Side-chain chemistry at an antibody interface with a peptidylprolyl isomerase

The site on this peptidylprolyl isomerase posed a mixed chemical problem. Its aromatic and aliphatic side chains lay among loops and charged residues of both signs, so a binder had to cover a nonpolar surface while accommodating the polar groups around it. The binder was an antibody Fv.

Target sequence: MKFTTLTVGALFLVAQVMAYDAPKELIIDVISKPENCKVVTKAGDKLSMHYTGTLHKNGEQFDSSLNRAGTFDFTFGIGQVIKGWDQGLVDMCAGEKRKLTIPAELGYGGRSMGAKLPANSALVFDVELIKINGKDYKDEL

Starting Fv: VH: QVQLVQSGAEVKKPGASVKVSCKAFGYTSTHAFIHWVRQAPGQGLEWVGWIELSEGDTRYAQKFQGRVTMTRDTSISTAYMELSRLRSDDTAVYYCARATFLSPFRFYSWGQGTMVTVSS VL: DIQMTQSPSSVSASVGDRVTIACQASQYISDELNWYQQRPGKAPQLLIYAAKRLYSGVPSRFSGSGSGTDFTLTINSLQPEDFATYYCQQSLTFPATFGGGTKLEIK

Backbone model:
């Protein structure tokens, strides 16, 4: 009768390395919106927004309208902002909040916008639509 | 649409300074840039510099560094460009143009232009 | 600085013609290319951004194409109001730079 000797080999600790996977397409996540949304954004509308922009890669903030007085105001859908915004803010209600995940090509592309925003950065924007053409959600009620 | 209205034509002697204004009307925001672009008679467009309206940060083309100053007064929606030590080759139409922070080099609205003539 | 080269410097054409204008960047700019129209005695106006996208209110007879370094503005069925000077401009980085312009004249 032979006894089998079990040898416990060294276990390699597999460090869980999370490879960065840049977004390839625009992702639009509606976080919240008013229940009775009758008026939505259309091209040519004047929008008043709050936003916070972070790098997709590491979550570091590169800009926020909350660091400045007032809202960020612009004309929607006519090329005044990055492509990801013109595409990501369609059919949006005053009072609605969205999270936009924007691939670099729909953001600033190969352009560095300073140390906080390197070239070829994918972006995440948390946005809140405050007004459409000077009217907020409460004014619509 | 935003409308930009500039100050009137100027005639200056060499060595003088000129200050051009650019007032915004309609829907306006301090989350924007005002660029200045000039055009000598019969010539193309030449970028002079910009001012970011919210913080007042400026950047100038290298050839104007030390002679140009850009300012703004957000309370009256007006940007200014001052060019000092004028030379005859500064004779041009000076345009202001507006861009958003999110599209800083897309000039979606232009002022009517201000002719600055530098002659003795 | 990124040099922008336009050709031709001038074009004579008739109403109803199709006109093409070329613009070349000295380095890769992806699609960061804008087109402006300047009518005589007027300020420039944005026509096309991001190489291909029509700005609000621009007639569909205008189109843009290209990517990288080589770009084209096309005007289909030329109208009297289209006789102007056209400029390309790279929008990638400092300093903003323009092509030398293409003057479109009535034949």
């Amino acid at each position: 009768m032979k006894f089998t000797t079990l040898t416990v080999g060294a276990l390699f600790l597999v460090a869980q390395v999370m490879a960065y996977d840049a977004p390839k397409e625009l992702i639009i996540d509606v976080i919240s919106k008013p229940e009775n949304c009758k008026v939505v954004t259309k091209a040519g509308d004047k929008l008043s927004m709050h936003y916070t922009g972070t790098l997709h890669k590491n979550g570091e903030q590169f800009d926020s309208s909350l660091n400045r007085a007032g809202t960020f105001d612009f004309t929607f859908g006519i090329g005044q902002v990055i492509k990801g915004w013109d595409q990501g803010l369609v059919d949006m209600c005053a009072g609605e909040k969205r999270k936009l995940t924007i691939p670099a090509e729909l953001g600033y592309g190969g352009r560095s916008m300073g140390a906080k925003l390197p070239a070829n950065s994918a972006l995440v924007f948390d946005v809140e639509l405050i007004k459409i053409n000077g009217k907020d959600y409460k004014d619509e009620l | 649409q935003v409308q930009l209205v500039q100050s009137g034509a100027e005639v200056k002697k060499p060595g003088a300074s000129v200050k051009v204004s650019c007032k915004a009307f309609g829907y306006t925001s301090t989350h924007a840039f005002i660029h200045w672009v000039r055009q000598a008679p019969g010539q193309g467009l030449e970028w002079v510099g910009w001012i970011e309206l919210s913080e007042g940060d400026t950047r100038y083309a290298q050839k104007f560094q030390g002679r140009v100053t850009m300012t703004r007064d957000t309370s009256i929606s007006t940007a200014y460009m001052e060019l000092s030590r004028l030379r005859s080759d500064d004779t041009a139409v000076y345009y202001c143009a507006r861009a958003t922070f999110l599209s800083p080099f897309r000039f979606y609205s232009w002022g009517q232009g201000t002719m600055v003539t530098v002659s003795s | 600085d990124i040099q922008m080269t336009q050709s031709p410097s001038s074009v004579s054409a008739s109403v109803g013609d199709r006109v093409t204008i070329a613009c070349q960047a000295s380095q890769y700019i992806s699609d960061e290319l804008n087109w402006y129209q300047q009518r005589p005695g007027k300020a420039p106006q944005l026509l096309i951004y991001a190489a291909k996208r029509l700005y609000s209110g621009v007639p569909s007879r205008f189109s843009g194409s290209g990517s990288g370094t080589d770009f084209t503005l096309t005007i289909n069925s030329l109208q009297p109001e289209d006789f102007a000077t056209y400029y390309c401009q790279q929008s990638l980085t400092f300093p903003a730079t323009f092509g030398g312009g293409t003057k479109l004249e009535i034949k």

All structures and binding effects described here were computed, and none was measured in a laboratory. Residues were numbered sequentially along each chain rather than by an antibody convention. Each step was compared with the parent, the best design up to that point.

When light-chain R53Q was introduced, predicted binding improved. The CDR-L2 arginine had only grazed target K83 and Q87, and glutamine held no steady contact. Removing a positive charge near a lysine may have helped, although several heavy-chain contacts also changed. The edit was carried forward.

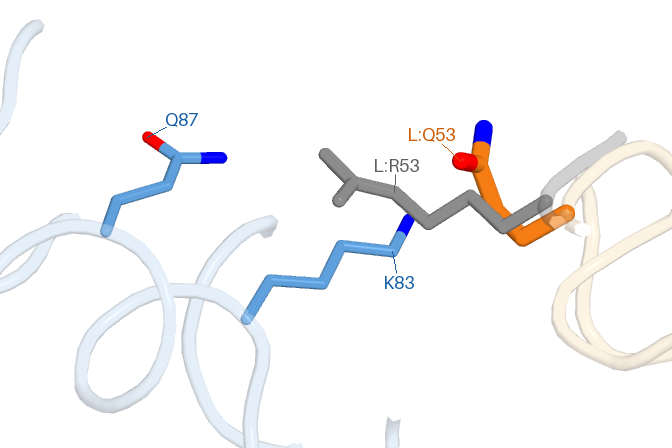
Light-chain R53Q is shown with the old side chain in gray, the new one in orange, and target K83 and Q87 in blue. Dashes in these pictures mark polar contacts in a single prediction; some don't hold up in repeat predictions, and the text doesn't count them.

What happened with heavy-chain T100K was that predicted binding fell sharply. The CDR-H3 threonine had rested against target F72 and Q80 and hydrogen-bonded to the Q80 backbone. The variant could not be placed reliably, perhaps because a long, charged side chain fitted poorly in this parent's pose. The edit was discarded.

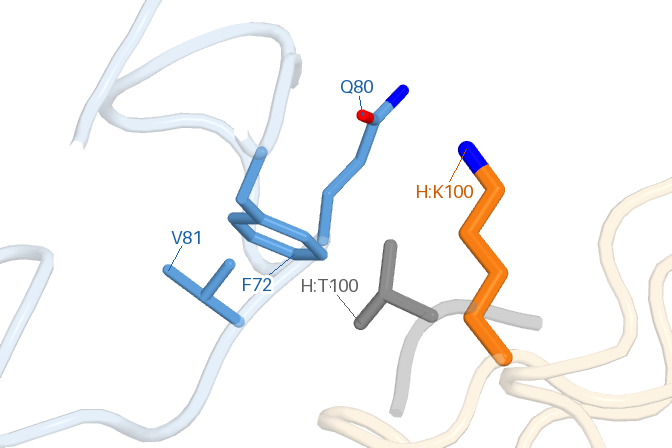
Heavy-chain T100K is shown with target F72, Q80 and V81.

With heavy-chain L102F, the modelled Fv appeared to bind far less tightly. The CDR-H3 leucine had nestled among target F72, V81, W85 and F125, whereas phenylalanine yielded no dependable complex. The larger, rigid ring probably mismatched this hydrophobic pocket, and leucine was retained.

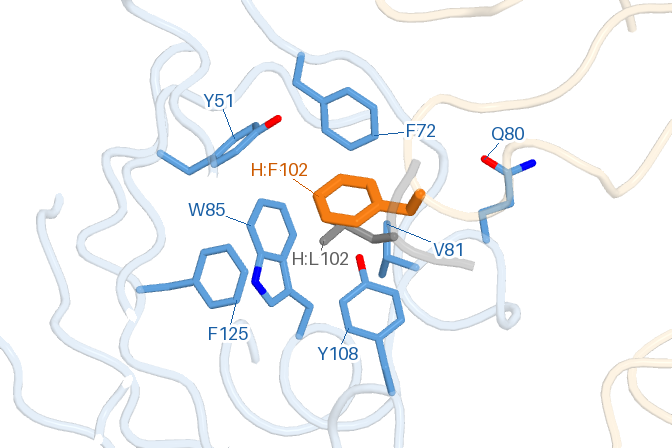
Heavy-chain L102F is shown among target residues including F72, V81, W85 and F125.

Light-chain Y55K was, by prediction, a large loss for binding. The CDR-L2 tyrosine had lain against target I78, and the variant's placement was uncertain. Lysine was presumably a poorer partner than an aromatic ring for that nonpolar side chain. The parent stood.

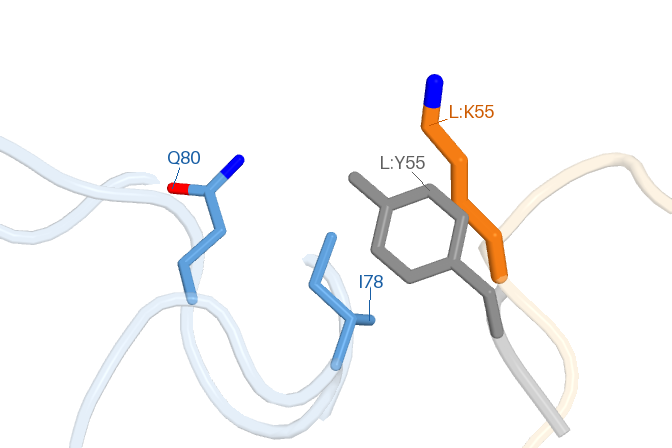
Light-chain Y55K is shown with target I78 and Q80.

Heavy-chain T30A/S54E with light-chain L92R was expected to weaken binding greatly. Heavy-chain T30 had lacked a steady contact, heavy-chain S54 had hydrogen-bonded to target R68, and light-chain L92 had touched target G110 and made a backbone hydrogen bond to R111. No reliable pose emerged to show which edit was responsible, and the set was dropped.

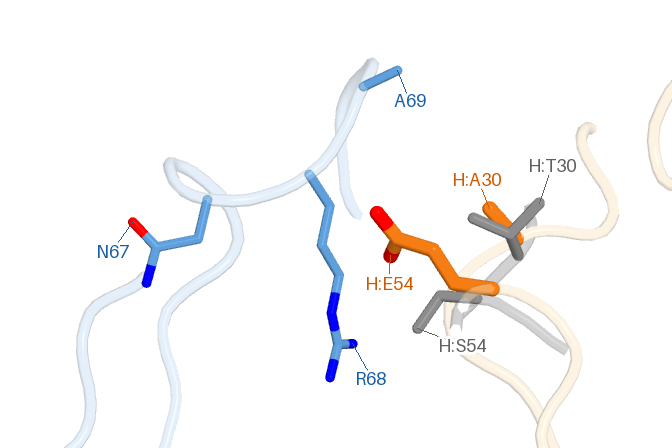
Heavy-chain T30A/S54E is laid onto the parent's pose beside target N67, R68 and A69.

Heavy-chain T100K with light-chain L92R/F94W seemed to enhance predicted affinity. In CDR-L3, R92 kept the backbone hydrogen bond to target R111 and added a salt bridge to E105. Light-chain W94 lay against target R111 and M113 and hydrogen-bonded to the S112 backbone, where phenylalanine had found no steady partner. Heavy-chain K100 only brushed target Q80.

The pose also shifted: heavy-chain Y27 lost contacts with target K46, L47 and S48, while heavy-chain H31 and F33 reached target D63 and M113, respectively. This rearrangement may explain why lysine was now tolerated. All three edits entered the parent.

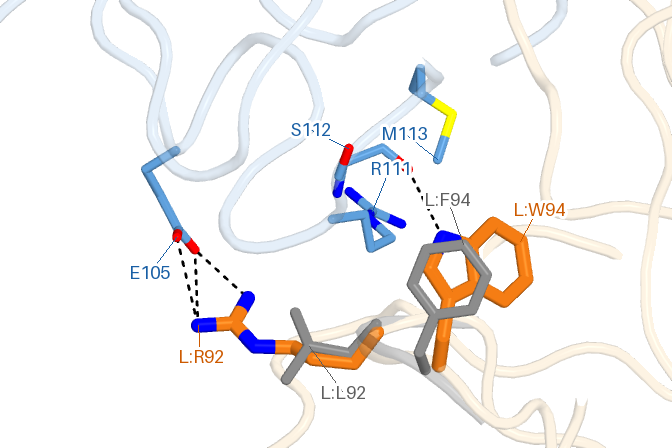
Light-chain L92R/F94W is shown with target E105, R111, S112 and M113, the old binder laid onto the new pose.

When heavy-chain W50F and light-chain S91E/R92W were introduced, predicted binding weakened severely. The variant had no trustworthy pose and was set aside. Heavy-chain W50 had contacted target M113, and both light-chain positions had made backbone hydrogen bonds to target R111. A smaller ring over M113 and removal of the bridge to target E105 were plausible causes, but neither was isolated.

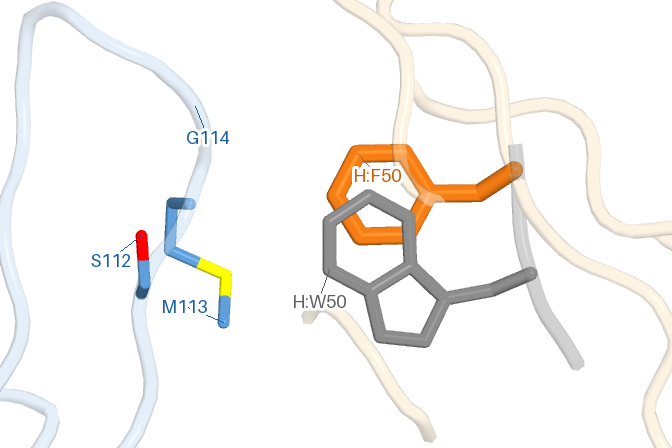
Heavy-chain W50F is shown with target S112, M113 and G114.

The effect of the reversion heavy-chain K100T was that predicted binding dropped steeply. Lysine had scarcely touched target Q80, yet restoring threonine left no reliable complex. The contacts did not explain this, and the preferred residue evidently depended on the accompanying light-chain edits. Lysine stayed.

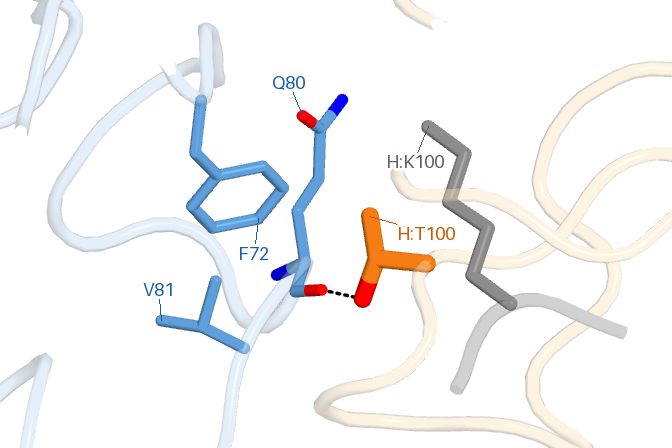
Heavy-chain K100T is shown with target F72, Q80 and V81.

With heavy-chain P104L and light-chain Q53F/R92E, the modelled Fv appeared to bind much less tightly. Heavy-chain L104 kept proline's contacts with target Y108 and M113 and added R111, while light-chain F53, like glutamine, grazed target I78. Light-chain E92 kept its backbone hydrogen bond but lost the salt bridge to target E105. That charge reversal was the likeliest cause, though not tested alone, and the parent was kept.

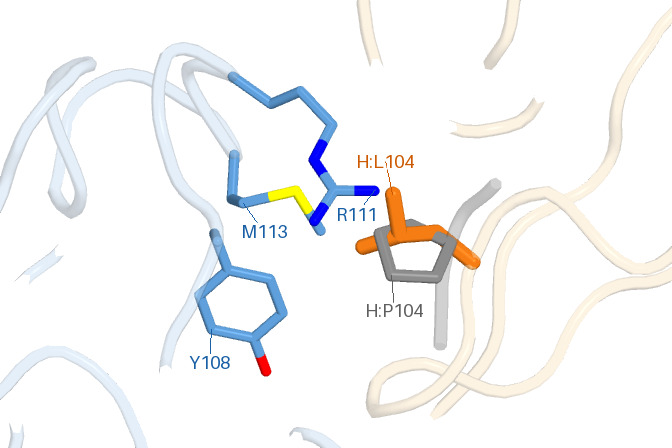
Heavy-chain P104L is shown with target Y108, R111 and M113.

Heavy-chain S54E alone was a computed gain for binding. In this parent the CDR-H2 serine had no steady contact. Glutamate formed a salt bridge with target R68, which apparently outweighed its closeness to the acidic D63. Heavy-chain H31, E55 and L102 also gained contacts with target R68, K116 and F125, respectively. The edit, previously part of a losing combination, was adopted.

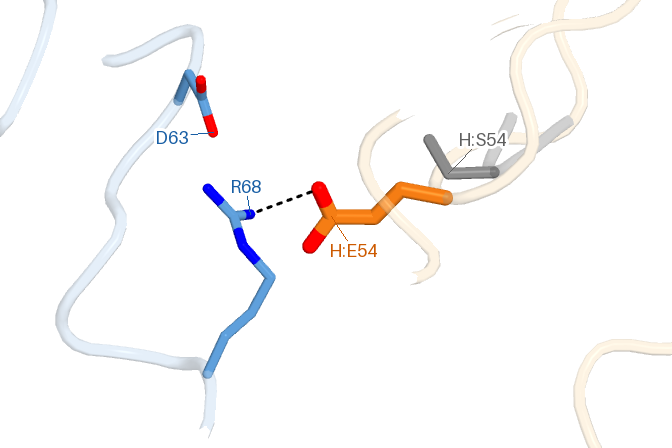
Heavy-chain S54E is shown with target D63 and R68.

The reversion light-chain W94F was expected to weaken binding drastically. Tryptophan had covered target R111 and M113 and hydrogen-bonded to the S112 backbone. Phenylalanine, smaller and without a ring NH, gave no dependable pose. This step isolated the value of tryptophan, which was retained, but did not separate size from hydrogen bonding.

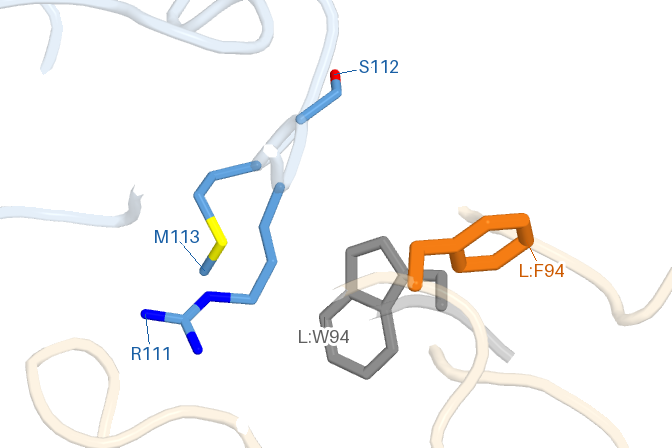
Light-chain W94F is shown with target R111, S112 and M113.

Heavy-chain H31R seemed to enhance predicted affinity greatly. The CDR-H1 histidine had hydrogen-bonded to target D63 and R68. Arginine still lay against both, but formed a salt bridge with D63 and a hydrogen bond to the target F62 backbone, while heavy-chain T30 settled against target F72. Heavy-chain E54 may have softened the repulsion between the two arginines. The edit joined the parent.

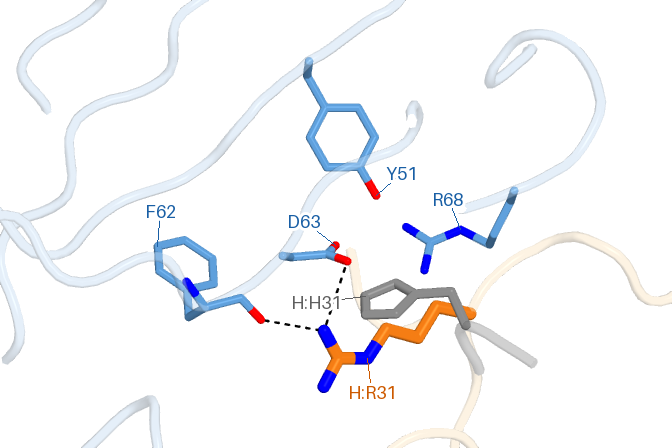
Heavy-chain H31R is shown with target Y51, F62, D63 and R68.

When heavy-chain S29P was introduced, predicted binding stayed about the same. Serine and proline both merely skimmed target R68 and A69, consistent with a peripheral position in CDR-H1. The edit was not kept.

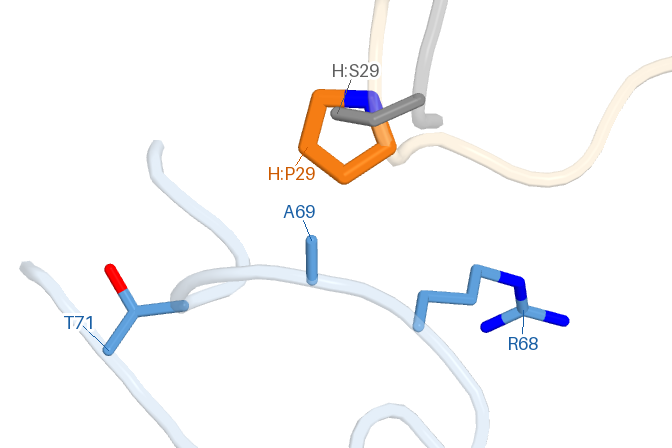
Heavy-chain S29P is shown with target R68, A69 and T71.

What happened with heavy-chain F33L/F105T/R106I was that predicted binding rose. Leucine preserved phenylalanine's contact with target M113. In CDR-H3, T105 gave up packing against target Y108 and R111, and I106 lost a hydrogen bond to the target G79 backbone, leaving both marginally engaged. Heavy-chain L102 also lost contact with target F125. These losses did not explain the gain, and the three edits were carried forward together.

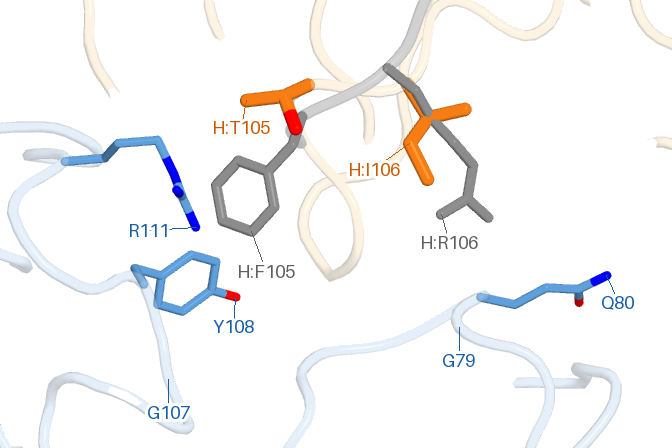
Heavy-chain F105T/R106I is shown with target G79, Q80, G107, Y108 and R111.

With heavy-chain F101M and light-chain R92N/W94S, the modelled Fv appeared to bind less tightly. Heavy-chain F101 had packed among target F62, D63, Y108, M113 and L117, whereas methionine kept only M113 and the backbone hydrogen bond to Y108. Light-chain N92 lost the bridge to target E105, and light-chain S94 lost the bond to target S112 and hardly reached R111. Any of these changes could have contributed, and none was adopted.

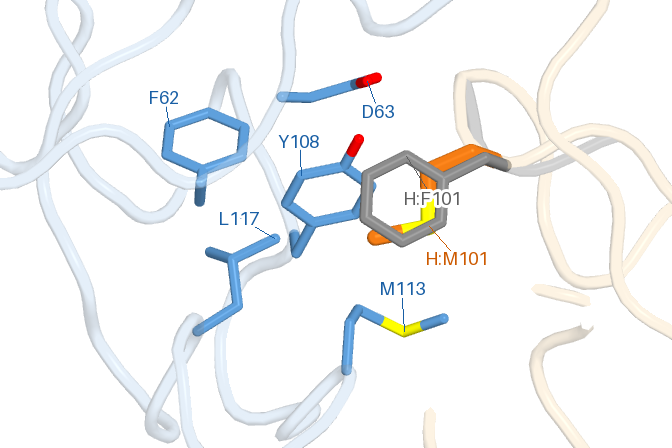
Heavy-chain F101M is shown with target F62, D63, Y108, M113 and L117.

Heavy-chain L53P was, by prediction, essentially neutral for binding. Neither residue at this CDR-H2 position steadily touched the target, and renewed contact between heavy-chain L102 and target F125 brought no clear benefit. The parent was unchanged.

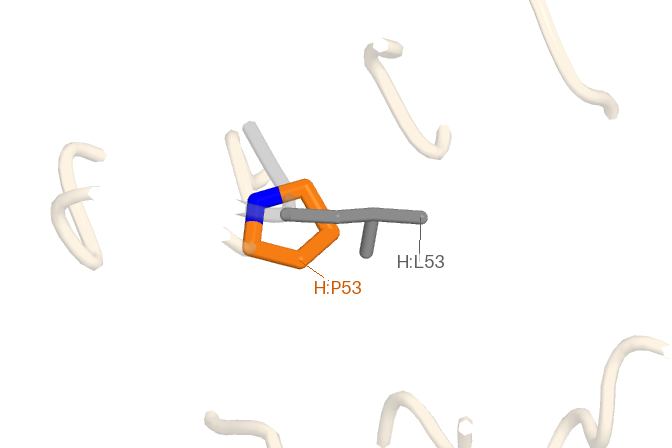
Heavy-chain L53P is shown with no target residue close enough to draw.

The best design overall carried heavy-chain H31R/F33L/S54E/T100K/F105T/R106I and light-chain R53Q/L92R/F94W. Its interface was modelled with confidence, and it was predicted to bind far better than the starting Fv.

Final Fv: VH: QVQLVQSGAEVKKPGASVKVSCKAFGYTSTRALIHWVRQAPGQGLEWVGWIELEEGDTRYAQKFQGRVTMTRDTSISTAYMELSRLRSDDTAVYYCARAKFLSPTIFYSWGQGTMVTVSS VL: DIQMTQSPSSVSASVGDRVTIACQASQYISDELNWYQQRPGKAPQLLIYAAKQLYSGVPSRFSGSGSGTDFTLTINSLQPEDFATYYCQQSRTWPATFGGGTKLEIK

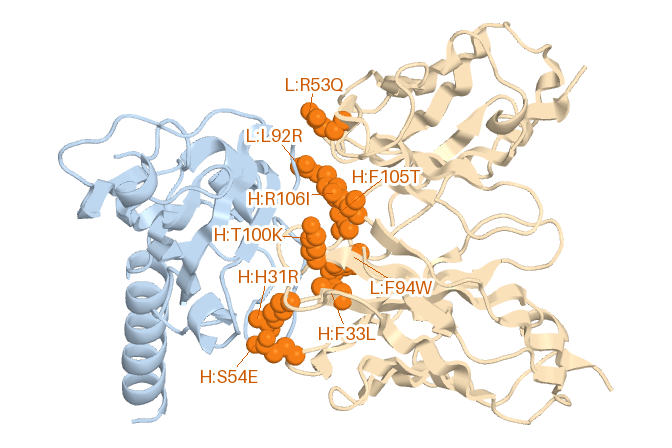
The final complex is shown with the target pale blue, the binder pale orange, and side chains that differ from the start as orange spheres.

Taken together, the predictions favored a hydrophobic CDR-H3 core flanked by complementary charges. At the core, heavy-chain L102 met target Y51, F72 and W85 and hydrogen-bonded to I82 backbone to backbone, while heavy-chain F101 and P104 covered target Y108 and M113. Light-chain position 94 favored tryptophan, a broad ring with a hydrogen-bond donor, beside target R111 and S112. The favored charges paired heavy-chain R31 with target D63, heavy-chain E54 with target R68, and light-chain R92 with target E105, although the last was never tested alone. Light-chain D31 and E32 supplied acidic partners for target K83 and R111.

The predictions disfavored phenylalanine at heavy-chain 102 or light-chain 94, lysine at light-chain 55, and every combination that removed light-chain R92. Proline at the peripheral heavy-chain positions 29 and 53 offered no clear gain. Heavy-chain 100 favored threonine before the CDR-L3 edits and lysine afterward, so a preference computed in one parent could not be assumed to hold in the next.